# Designing a minibinder for a bacterial STAS domain protein

The target, a bacterial STAS domain-containing protein: MKNFDNGYLQIILTRKGGAVSMSWQGKSDDSNPSVSLNPYLEQLVNELKGDELFIEYNTLKYMNSSTVMPIMQFMKNLEAGGIKTMITYDSGSDWQRATFSALQALSCIMNNITVKAI

The starting design, a 92-residue minibinder: MNNEKVKEVFEPLYEQVESMGKEFKEDPSYTPDIVRKQAADLKGIVKDFFEDNVHDDDDDEELEELEEMYEEVLDLIDDMSEEVIEEKEAEQ

This is the structural model for those sequences.
């Protein structure tokens, strides 16, 4: 499994047995982030078969509205793959609360995805 | 699938569309081509969400309400993208 790093946004993966931690760090302010994120995240879904996934957004300093779409697609692909996933974000941050409201709502109709504030 | 939970997803989607439109207008890096692509991508996500979670054997009143919310979100995305693109092309 490969980390993502475009100089501004880092996605760091750590595998421990059947569990994978994914930490989003830095800033996602690309006006067209799906071009690089969608193929990266799609490949990860294929590699995560049989694993549990923990996604940590609380370390992310900023995310624009355009980045929500590849994350939504990633969640749909994880759900379709049956990959149990816990997503955490920082509810003490006004921008994270606003950004993650749609993602949290989407998770409520999914069987394998939980979105949780820290 | 609980259709009440499906309805609860639409309000955050309305807010997401509004946020996208505001951001698109404020940042010159959002070209008309990028705006078109992102609007199309969001419409695809909304369509998949509706098709995956709305069922024919639901209450007719609930089904009609969900269809209205679905069409409303799609119209909102189209209206947002058209407005943004017109504004950006006028600035050339």
């Amino acid at each position: 499994m490969k980390n993502f790093d475009n100089g501004y946004l880092q996605i760091i993966l750590t595998r421990k047995g059947g569990a994978v931690s994914m930490s989003w760090q830095g800033k996602s302010d690309d006006s067209n982030p799906s071009v690089s994120l969608n193929p990266y995240l799609e490949q990860l879904v294929n590699e995560l078969k049989g694993d549990e996934l923990f996604i940590e957004y609380n370390t992310l300093k900023y995310m624009n509205s355009s980045t929500v779409m590849p994350i939504m697609q990633f969640m749909k692909n994880l759900e379709a793959g049956g990959i149990k996933t816990m997503i955490t974000y920082d509810s003490g941050s006004d921008w994270q609360r606003a950004t993650f409201s749609a993602l949290q709502a989407l998770s409520c109709i999914m069987n394998n995805i939980t979105v949780k504030a820290i | 699938m609980n259709n009440e939970k499906v309805k609860e997803v639409f309000e955050p989607l309305y807010e997401q569309v509004e946020s996208m439109g505001k951001e698109f207008k404020e940042d010159p890096s959002y070209t008309p081509d990028i705006v078109r692509k992102q609007a199309a991508d969001l419409k695809g996500i909304v369509k998949d969400f509706f098709e995956d979670n709305v069922h024919d054997d639901d209450d007719d009143e609930e089904l009609e309400e969900l269809e209205e919310m679905y069409e409303e979100v799609l119209d909102l995305i189209d209206d947002m993208s058209e407005e943004v693109i017109e504004e950006k092309e006028a600035e050339q």

The site had a polar region, around target S31, N32, S34 and N64 to S66, and a largely hydrophobic helical surface formed by target V68, M69, M72, A102, A105, L106, C108 and I109, with K76 alongside. The binder met it mainly with its first two helices and the loop between them.

All structures and binding effects described here were computed, and none were measured. At each step, a script mutated the current lead, meaning the best design up to that point, and the mutations carried forward only if the result scored above it.

Step 1. E8S, D41G and F49M were tried together. Binder E8 and D41 had only grazed target A105 and M69, respectively, while F49 in helix 2 lay against target L106 and I109. Predicted affinity was lower, and the starting design stayed. M49 reached target L106 but not I109. The lost packing may have mattered, as may placing a flexible glycine in a helix.

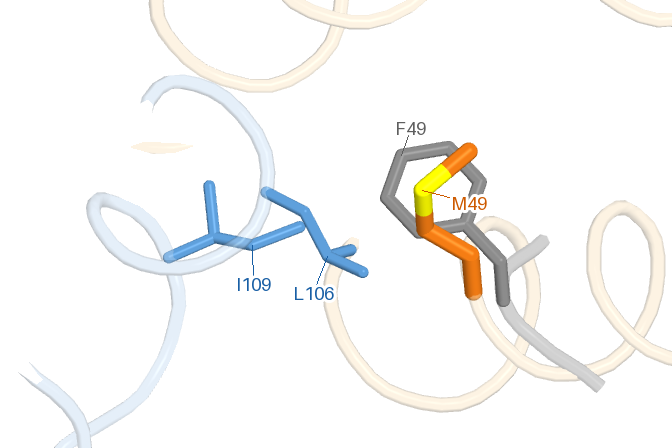
F49M near target L106 and I109, with the old side chain in gray, the new one in orange and target residues in blue. These views use one predicted model apiece and draw its polar contacts as dashes; the description keeps to bonds found in a majority of the models.

Step 2. Q16L replaced a helix 1 glutamine that touched target V68 and hydrogen-bonded to the backbone of target S65. The variant scored above the starting design and became the current lead. Leucine gave up the bond but kept the V68 contact, and binder M20 settled against target S65. A nonpolar side chain probably made a better neighbor for the valine.

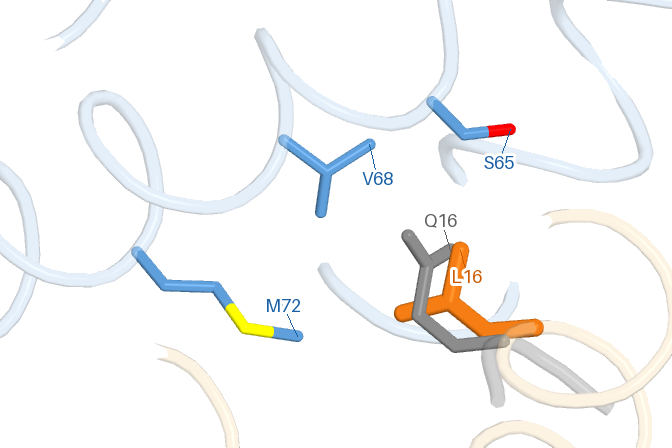
Q16L with target S65, V68 and M72.

Step 3. This step combined L16Q, L42F and I85V. Binder L16 had rested on target V68 and L42 on target M69, while I85 in helix 3 had no stable target contact. The result scored below the current lead and was dropped. Q16 regained its backbone bond, and F42 still touched target M69. Undoing the previous gain was a likely cause, though the other mutations could have contributed.

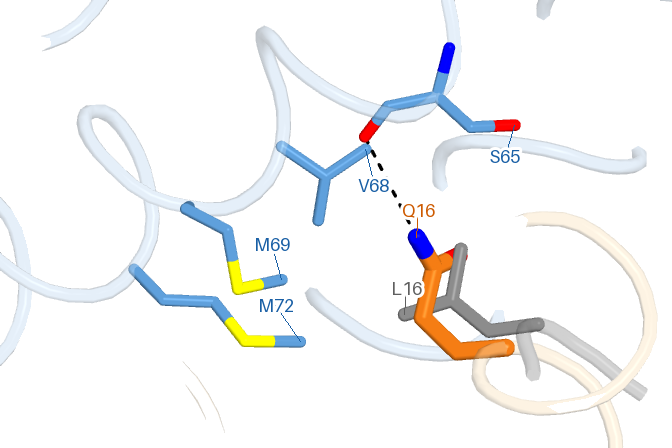
L16Q with target S65, V68, M69 and M72.

Step 4. Next came E23N, Q38F and F49M. In helix 1, E23 had touched target N64 and bonded to both the side chain and backbone of S65. In helix 2, Q38 had bonded to target S31 and N32, and F49 had covered target L106 and I109. Predicted affinity was far lower, so none was kept. N23 retained only the side-chain bond, F38 lay on target S66 and M69 without hydrogen bonds, and M49 traded target I109 for M110. Stripping partners from the polar region plausibly contributed.

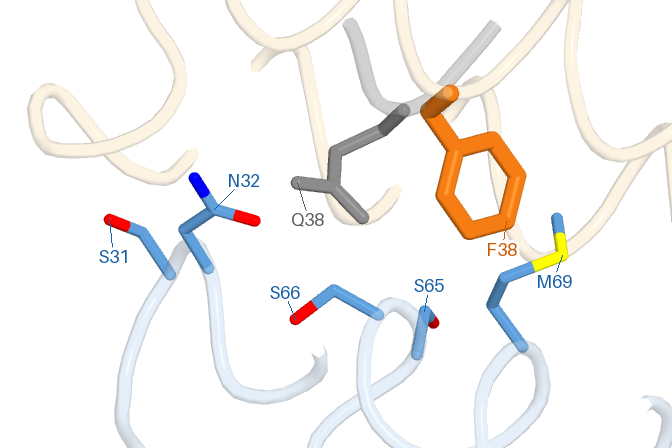
Q38F among target S31, N32, S65, S66 and M69.

Step 5. I45F changed a helix 2 residue that sat on target M69 and M72. Predicted affinity was higher, making this the current lead. The phenylalanine kept both methionine contacts and also reached target K76 and L106. Its broad ring apparently spanned hydrophobic surface that isoleucine had left uncovered.

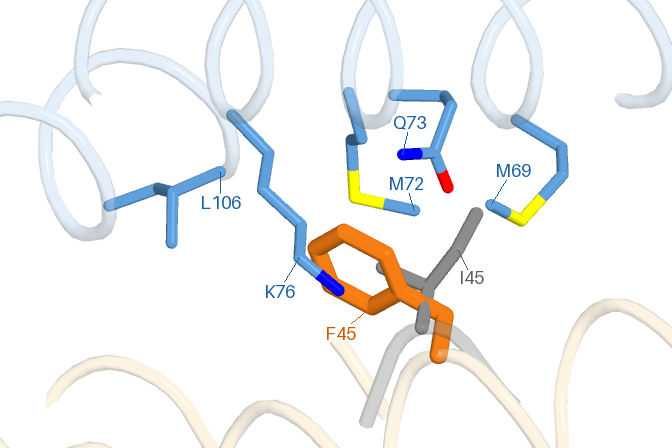
I45F with target M69, M72, Q73, K76 and L106.

Step 6. N53H swapped a helix 2 asparagine that leaned on target I109. It scored about level with the current lead and was not kept. Histidine made the same contact and seemed to add little.

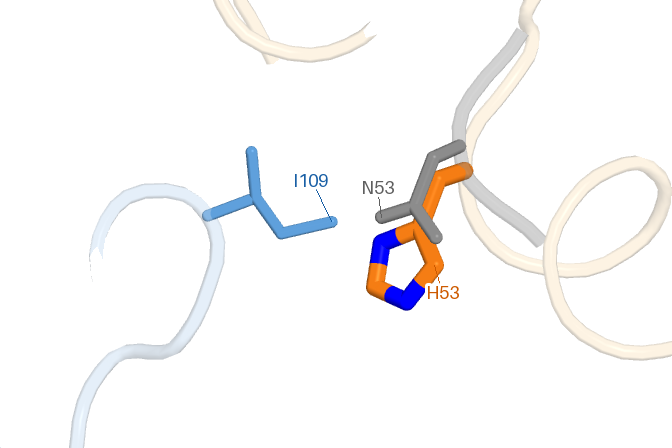
N53H beside target I109.

Step 7. M1V, K5H and F49H came as a set. Binder M1 had no lasting contact in the current lead, K5 brushed target C108 and I109, and F49 rested on target L106 and I109. The set scored far below the current lead and was discarded. V1 and H5 picked up target I109 and C108, respectively, but H49 lost target L106 and hardly reached I109. A smaller, more polar ring probably suited this greasy patch poorly, although it was not tested alone.

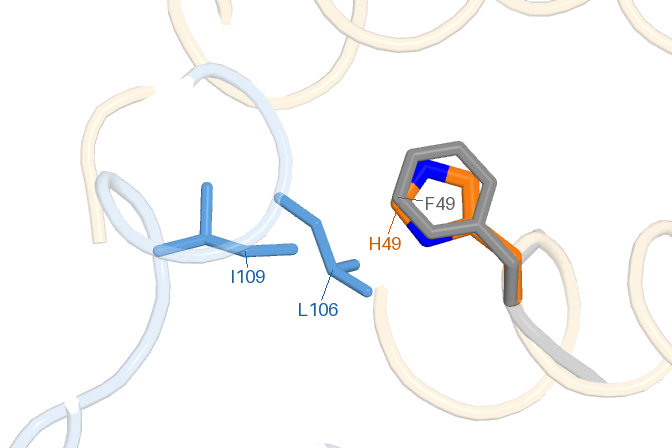
F49H with target L106 and I109.

Step 8. I85V, by itself this time, trimmed a helix 3 residue away from the interface. Predicted affinity was essentially unchanged, and the current lead stayed. Valine made no stable target contact either, and the result suggested that the drop in step 3 came from position 16, position 42 or both.

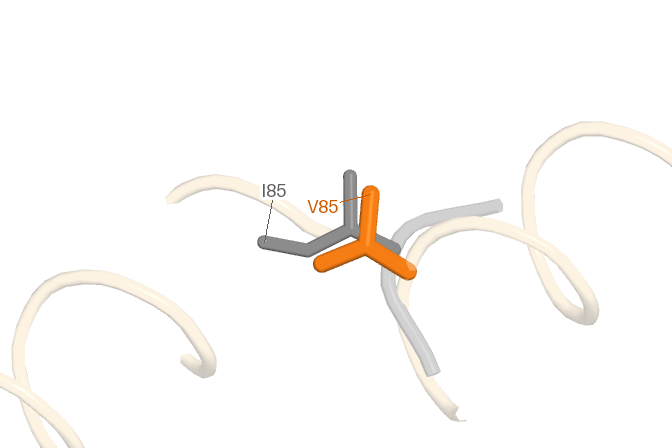
I85V, with no target residue near enough to draw.

Step 9. V9Y, Y30T and D48W were combined. V9 in helix 1 had touched target A105, Y30 in the loop had lain on target S31 and bonded to S66, and D48 in helix 2 had formed a salt bridge with target K76. Predicted affinity was much lower, and all were dropped. Y9 and W48 reached more hydrophobic surface, but the salt bridge vanished, T30 only skimmed target S31, and binder Q38 lost its bonds to target S31 and S66. The polar losses may have outweighed the added packing.

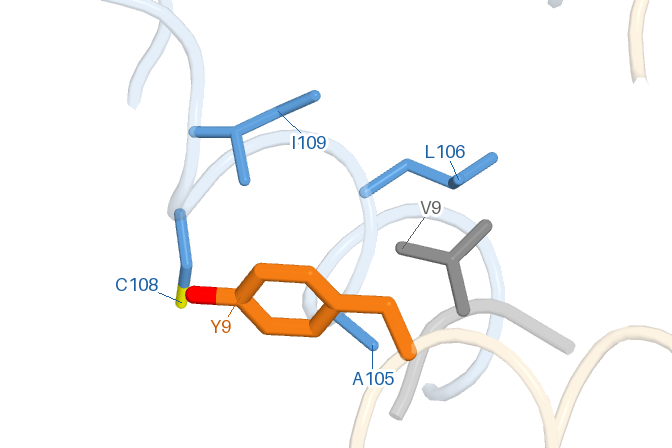
V9Y with target A105, L106, C108 and I109.

Step 10. D48Q removed the binder charge that paired with target K76. The variant scored about the same as the current lead, which was retained. Q48 made only slight contact with the lysine, so the salt bridge seemed to be worth little, as is common for charge pairs exposed to water.

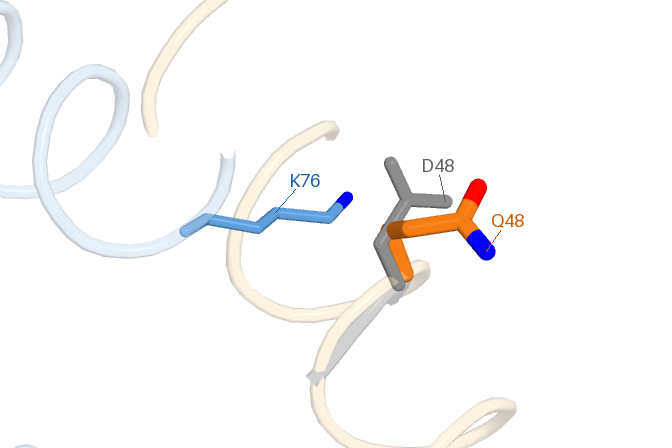
D48Q beside target K76.

Step 11. E23T shortened the glutamate that lay against target N64 and S65 and bonded to the backbone of S65 and S66, as well as to the S66 side chain. This single mutation scored far below the current lead and was rejected. T23 bonded only to target S65. Like asparagine in step 4, threonine probably lacked the reach and charge to engage that stretch of backbone.

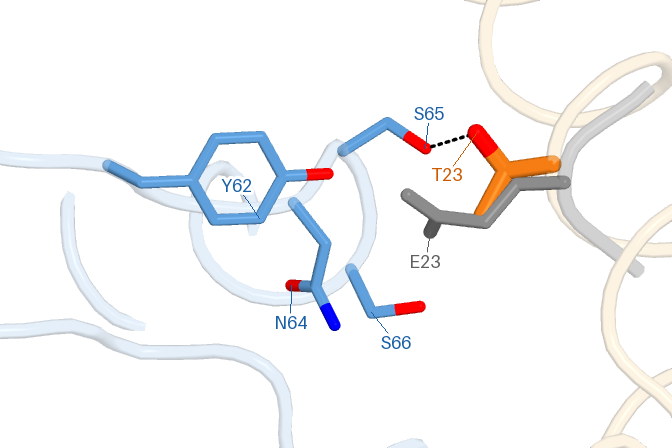
E23T with target Y62, N64, S65 and S66.

Step 12. I34L altered a helix 2 residue touching target S31 and N32. Predicted affinity hardly moved, and isoleucine stayed. Leucine touched the same pair, suggesting that the exact branching mattered little here.

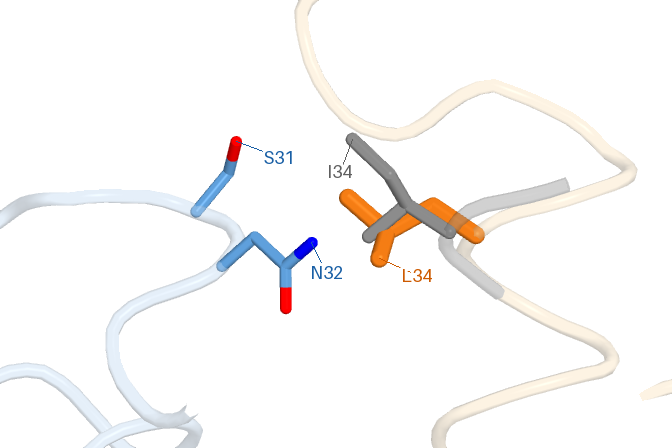
I34L next to target S31 and N32.

Step 13. N2M, P12A and S19D all fell in helix 1. N2 had no persistent contact, P12 sat on target A102, and S19 bonded to target S65. With higher predicted affinity, this became the current lead. M2 reached target I109, A12 stayed on target A102, and D19 lost the serine's bond. The new hydrophobic contact may have helped, as may replacing proline with helix-friendly alanine, but neither was isolated.

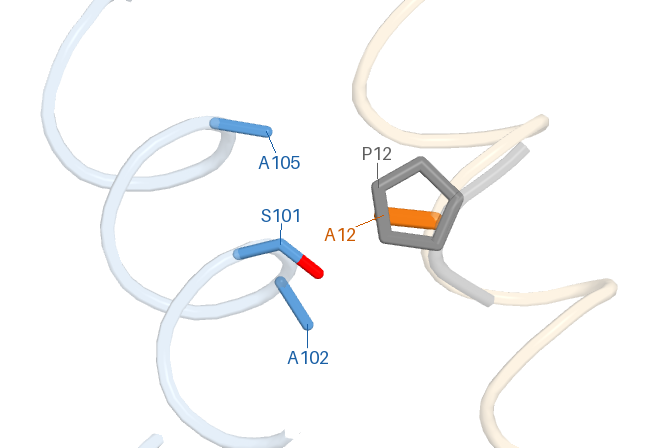
P12A with target S101, A102 and A105.

Step 14. D41E, L42V and N53H all fell in helix 2. In the current lead, the old residues made only glancing contacts: D41 with target M69, L42 with target M69 and M72, and N53 with target I109. The combination scored above the current lead and replaced it. E41 bonded to target S34, V42 packed against target M69, and H53 against target I109. Binder K37 also gained a bond to target N32. Since N53H alone had made no clear difference earlier, positions 41 and 42 were the likelier contributors.

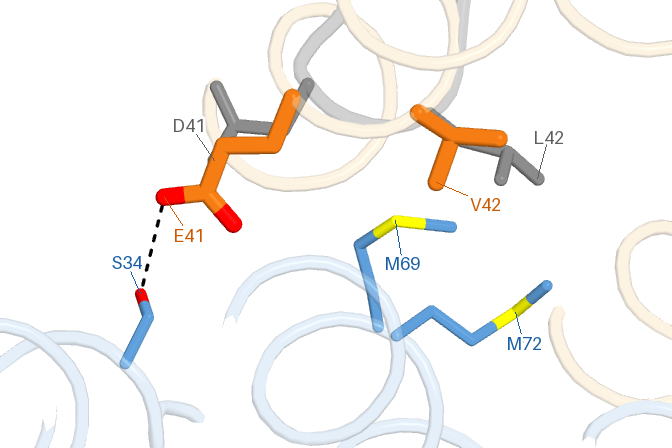
L42V and D41E with target S34, M69 and M72.

Step 15. K37R replaced the helix 2 lysine that bonded to target N32 and S34. Predicted affinity was similar, and lysine was retained. Arginine lost those bonds and only brushed target N32 and V35, while binder E41 gained contacts with target N38 and M69, perhaps offsetting the loss.

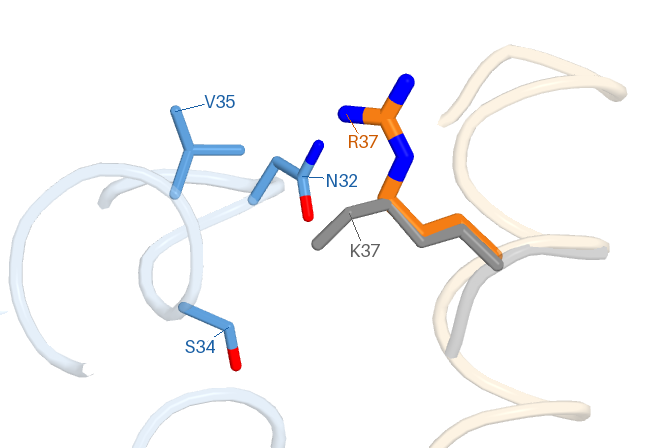
K37R near target N32, S34 and V35.

Step 16. A12L, L16Y and Y30W each enlarged a side chain. A12 had touched target A102, L16 target V68, and Y30 target S31 and S66. The design scored far below the current lead and was set aside. Those packing contacts survived, but W30 lacked tyrosine's hydrogen bond to target S66, and binder K37 and Q38 lost bonds in the polar region. The echo of step 9 suggested a role for the tyrosine hydroxyl, though crowding at position 12 or 16 was also possible.

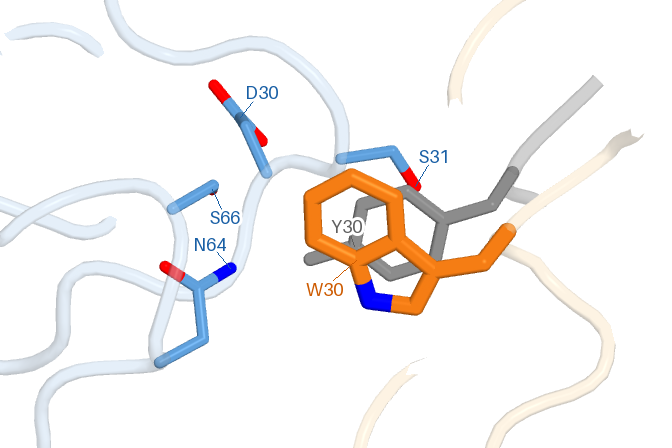
Y30W with target D30, S31, N64 and S66.

Step 17. F24R, K37Y and D52T were introduced together. F24 in helix 1 had grazed target S66, K37 had bonded to target N32 and S34, and D52 in helix 2 had skimmed target K76. Predicted affinity came out lower, leaving the current lead in place. R24 bonded to target S65 and S66, while binder E23 lost its bonds to S66. Y37 merely rested on target N32, and T52 had no stable contact. The arginine may have competed with E23, though its effect could not be separated.

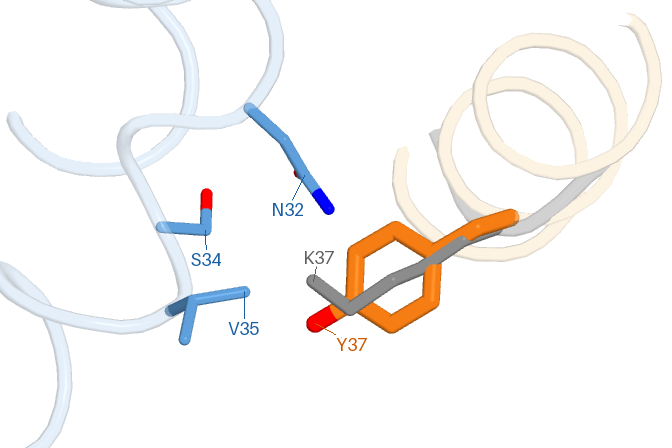
K37Y near target N32, S34 and V35.

Step 18. E8D shortened a helix 1 residue in light contact with target A105. It scored on a par with the current lead and was not adopted. Aspartate kept the same charge and the same faint contact, which probably explained the lack of change.

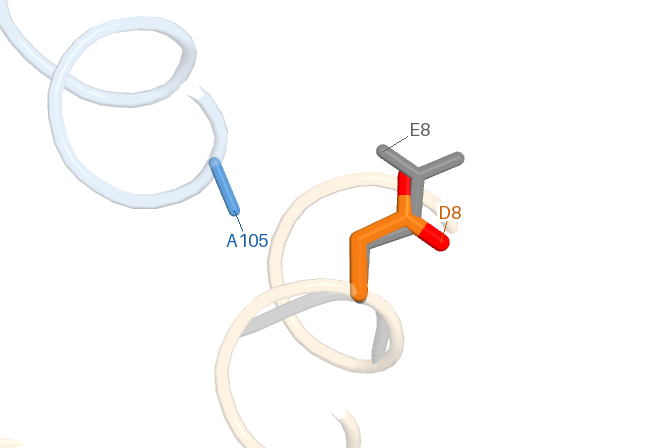
E8D beside target A105.

The best design overall came from step 14 and carried N2M, P12A, Q16L, S19D, D41E, L42V, I45F and N53H. Its predicted affinity was far higher than that of the starting design, and its interface was modelled with confidence.

Its sequence: MMNEKVKEVFEALYELVEDMGKEFKEDPSYTPDIVRKQAAEVKGFVKDFFEDHVHDDDDDEELEELEEMYEEVLDLIDDMSEEVIEEKEAEQ

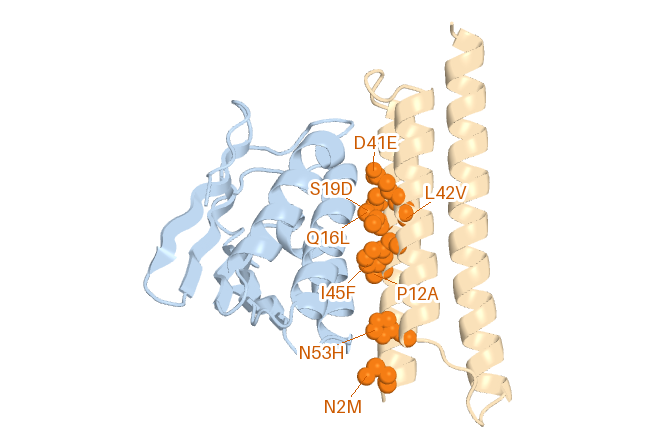
The whole final complex, with the target in pale blue, the binder in pale orange and side chains that differ from the start as orange spheres.

On the target's hydrophobic surface, the predictions favored leucine at binder position 16 against target V68, and phenylalanine at 45 spanning target M69, M72, K76 and L106. Each raised predicted affinity on its own. Binder F49 extended that cover to target L106 and I109, and every design that replaced it scored below its parent, though always with other mutations present. The best design also had M2 on target I109 and small nonpolar residues at 9, 12 and 42, whose individual contributions remained unresolved.

In the polar region, the predictions favored a glutamate at binder position 23, long enough to reach the backbone of target S65 and S66. Evidence from combined mutations also supported tyrosine at 30 and glutamine at 38 as hydrogen-bond partners around target S31 and S66, and possibly glutamate at 41 for target S34. Modest single swaps at binder positions 8, 34, 37, 48, 53 and 85 made little difference.

The clearest thing to avoid, by these predictions, was shortening E23. They also disfavored combinations that gave up F49 or added bulk at the expense of the hydrogen bonds made by Y30 and Q38.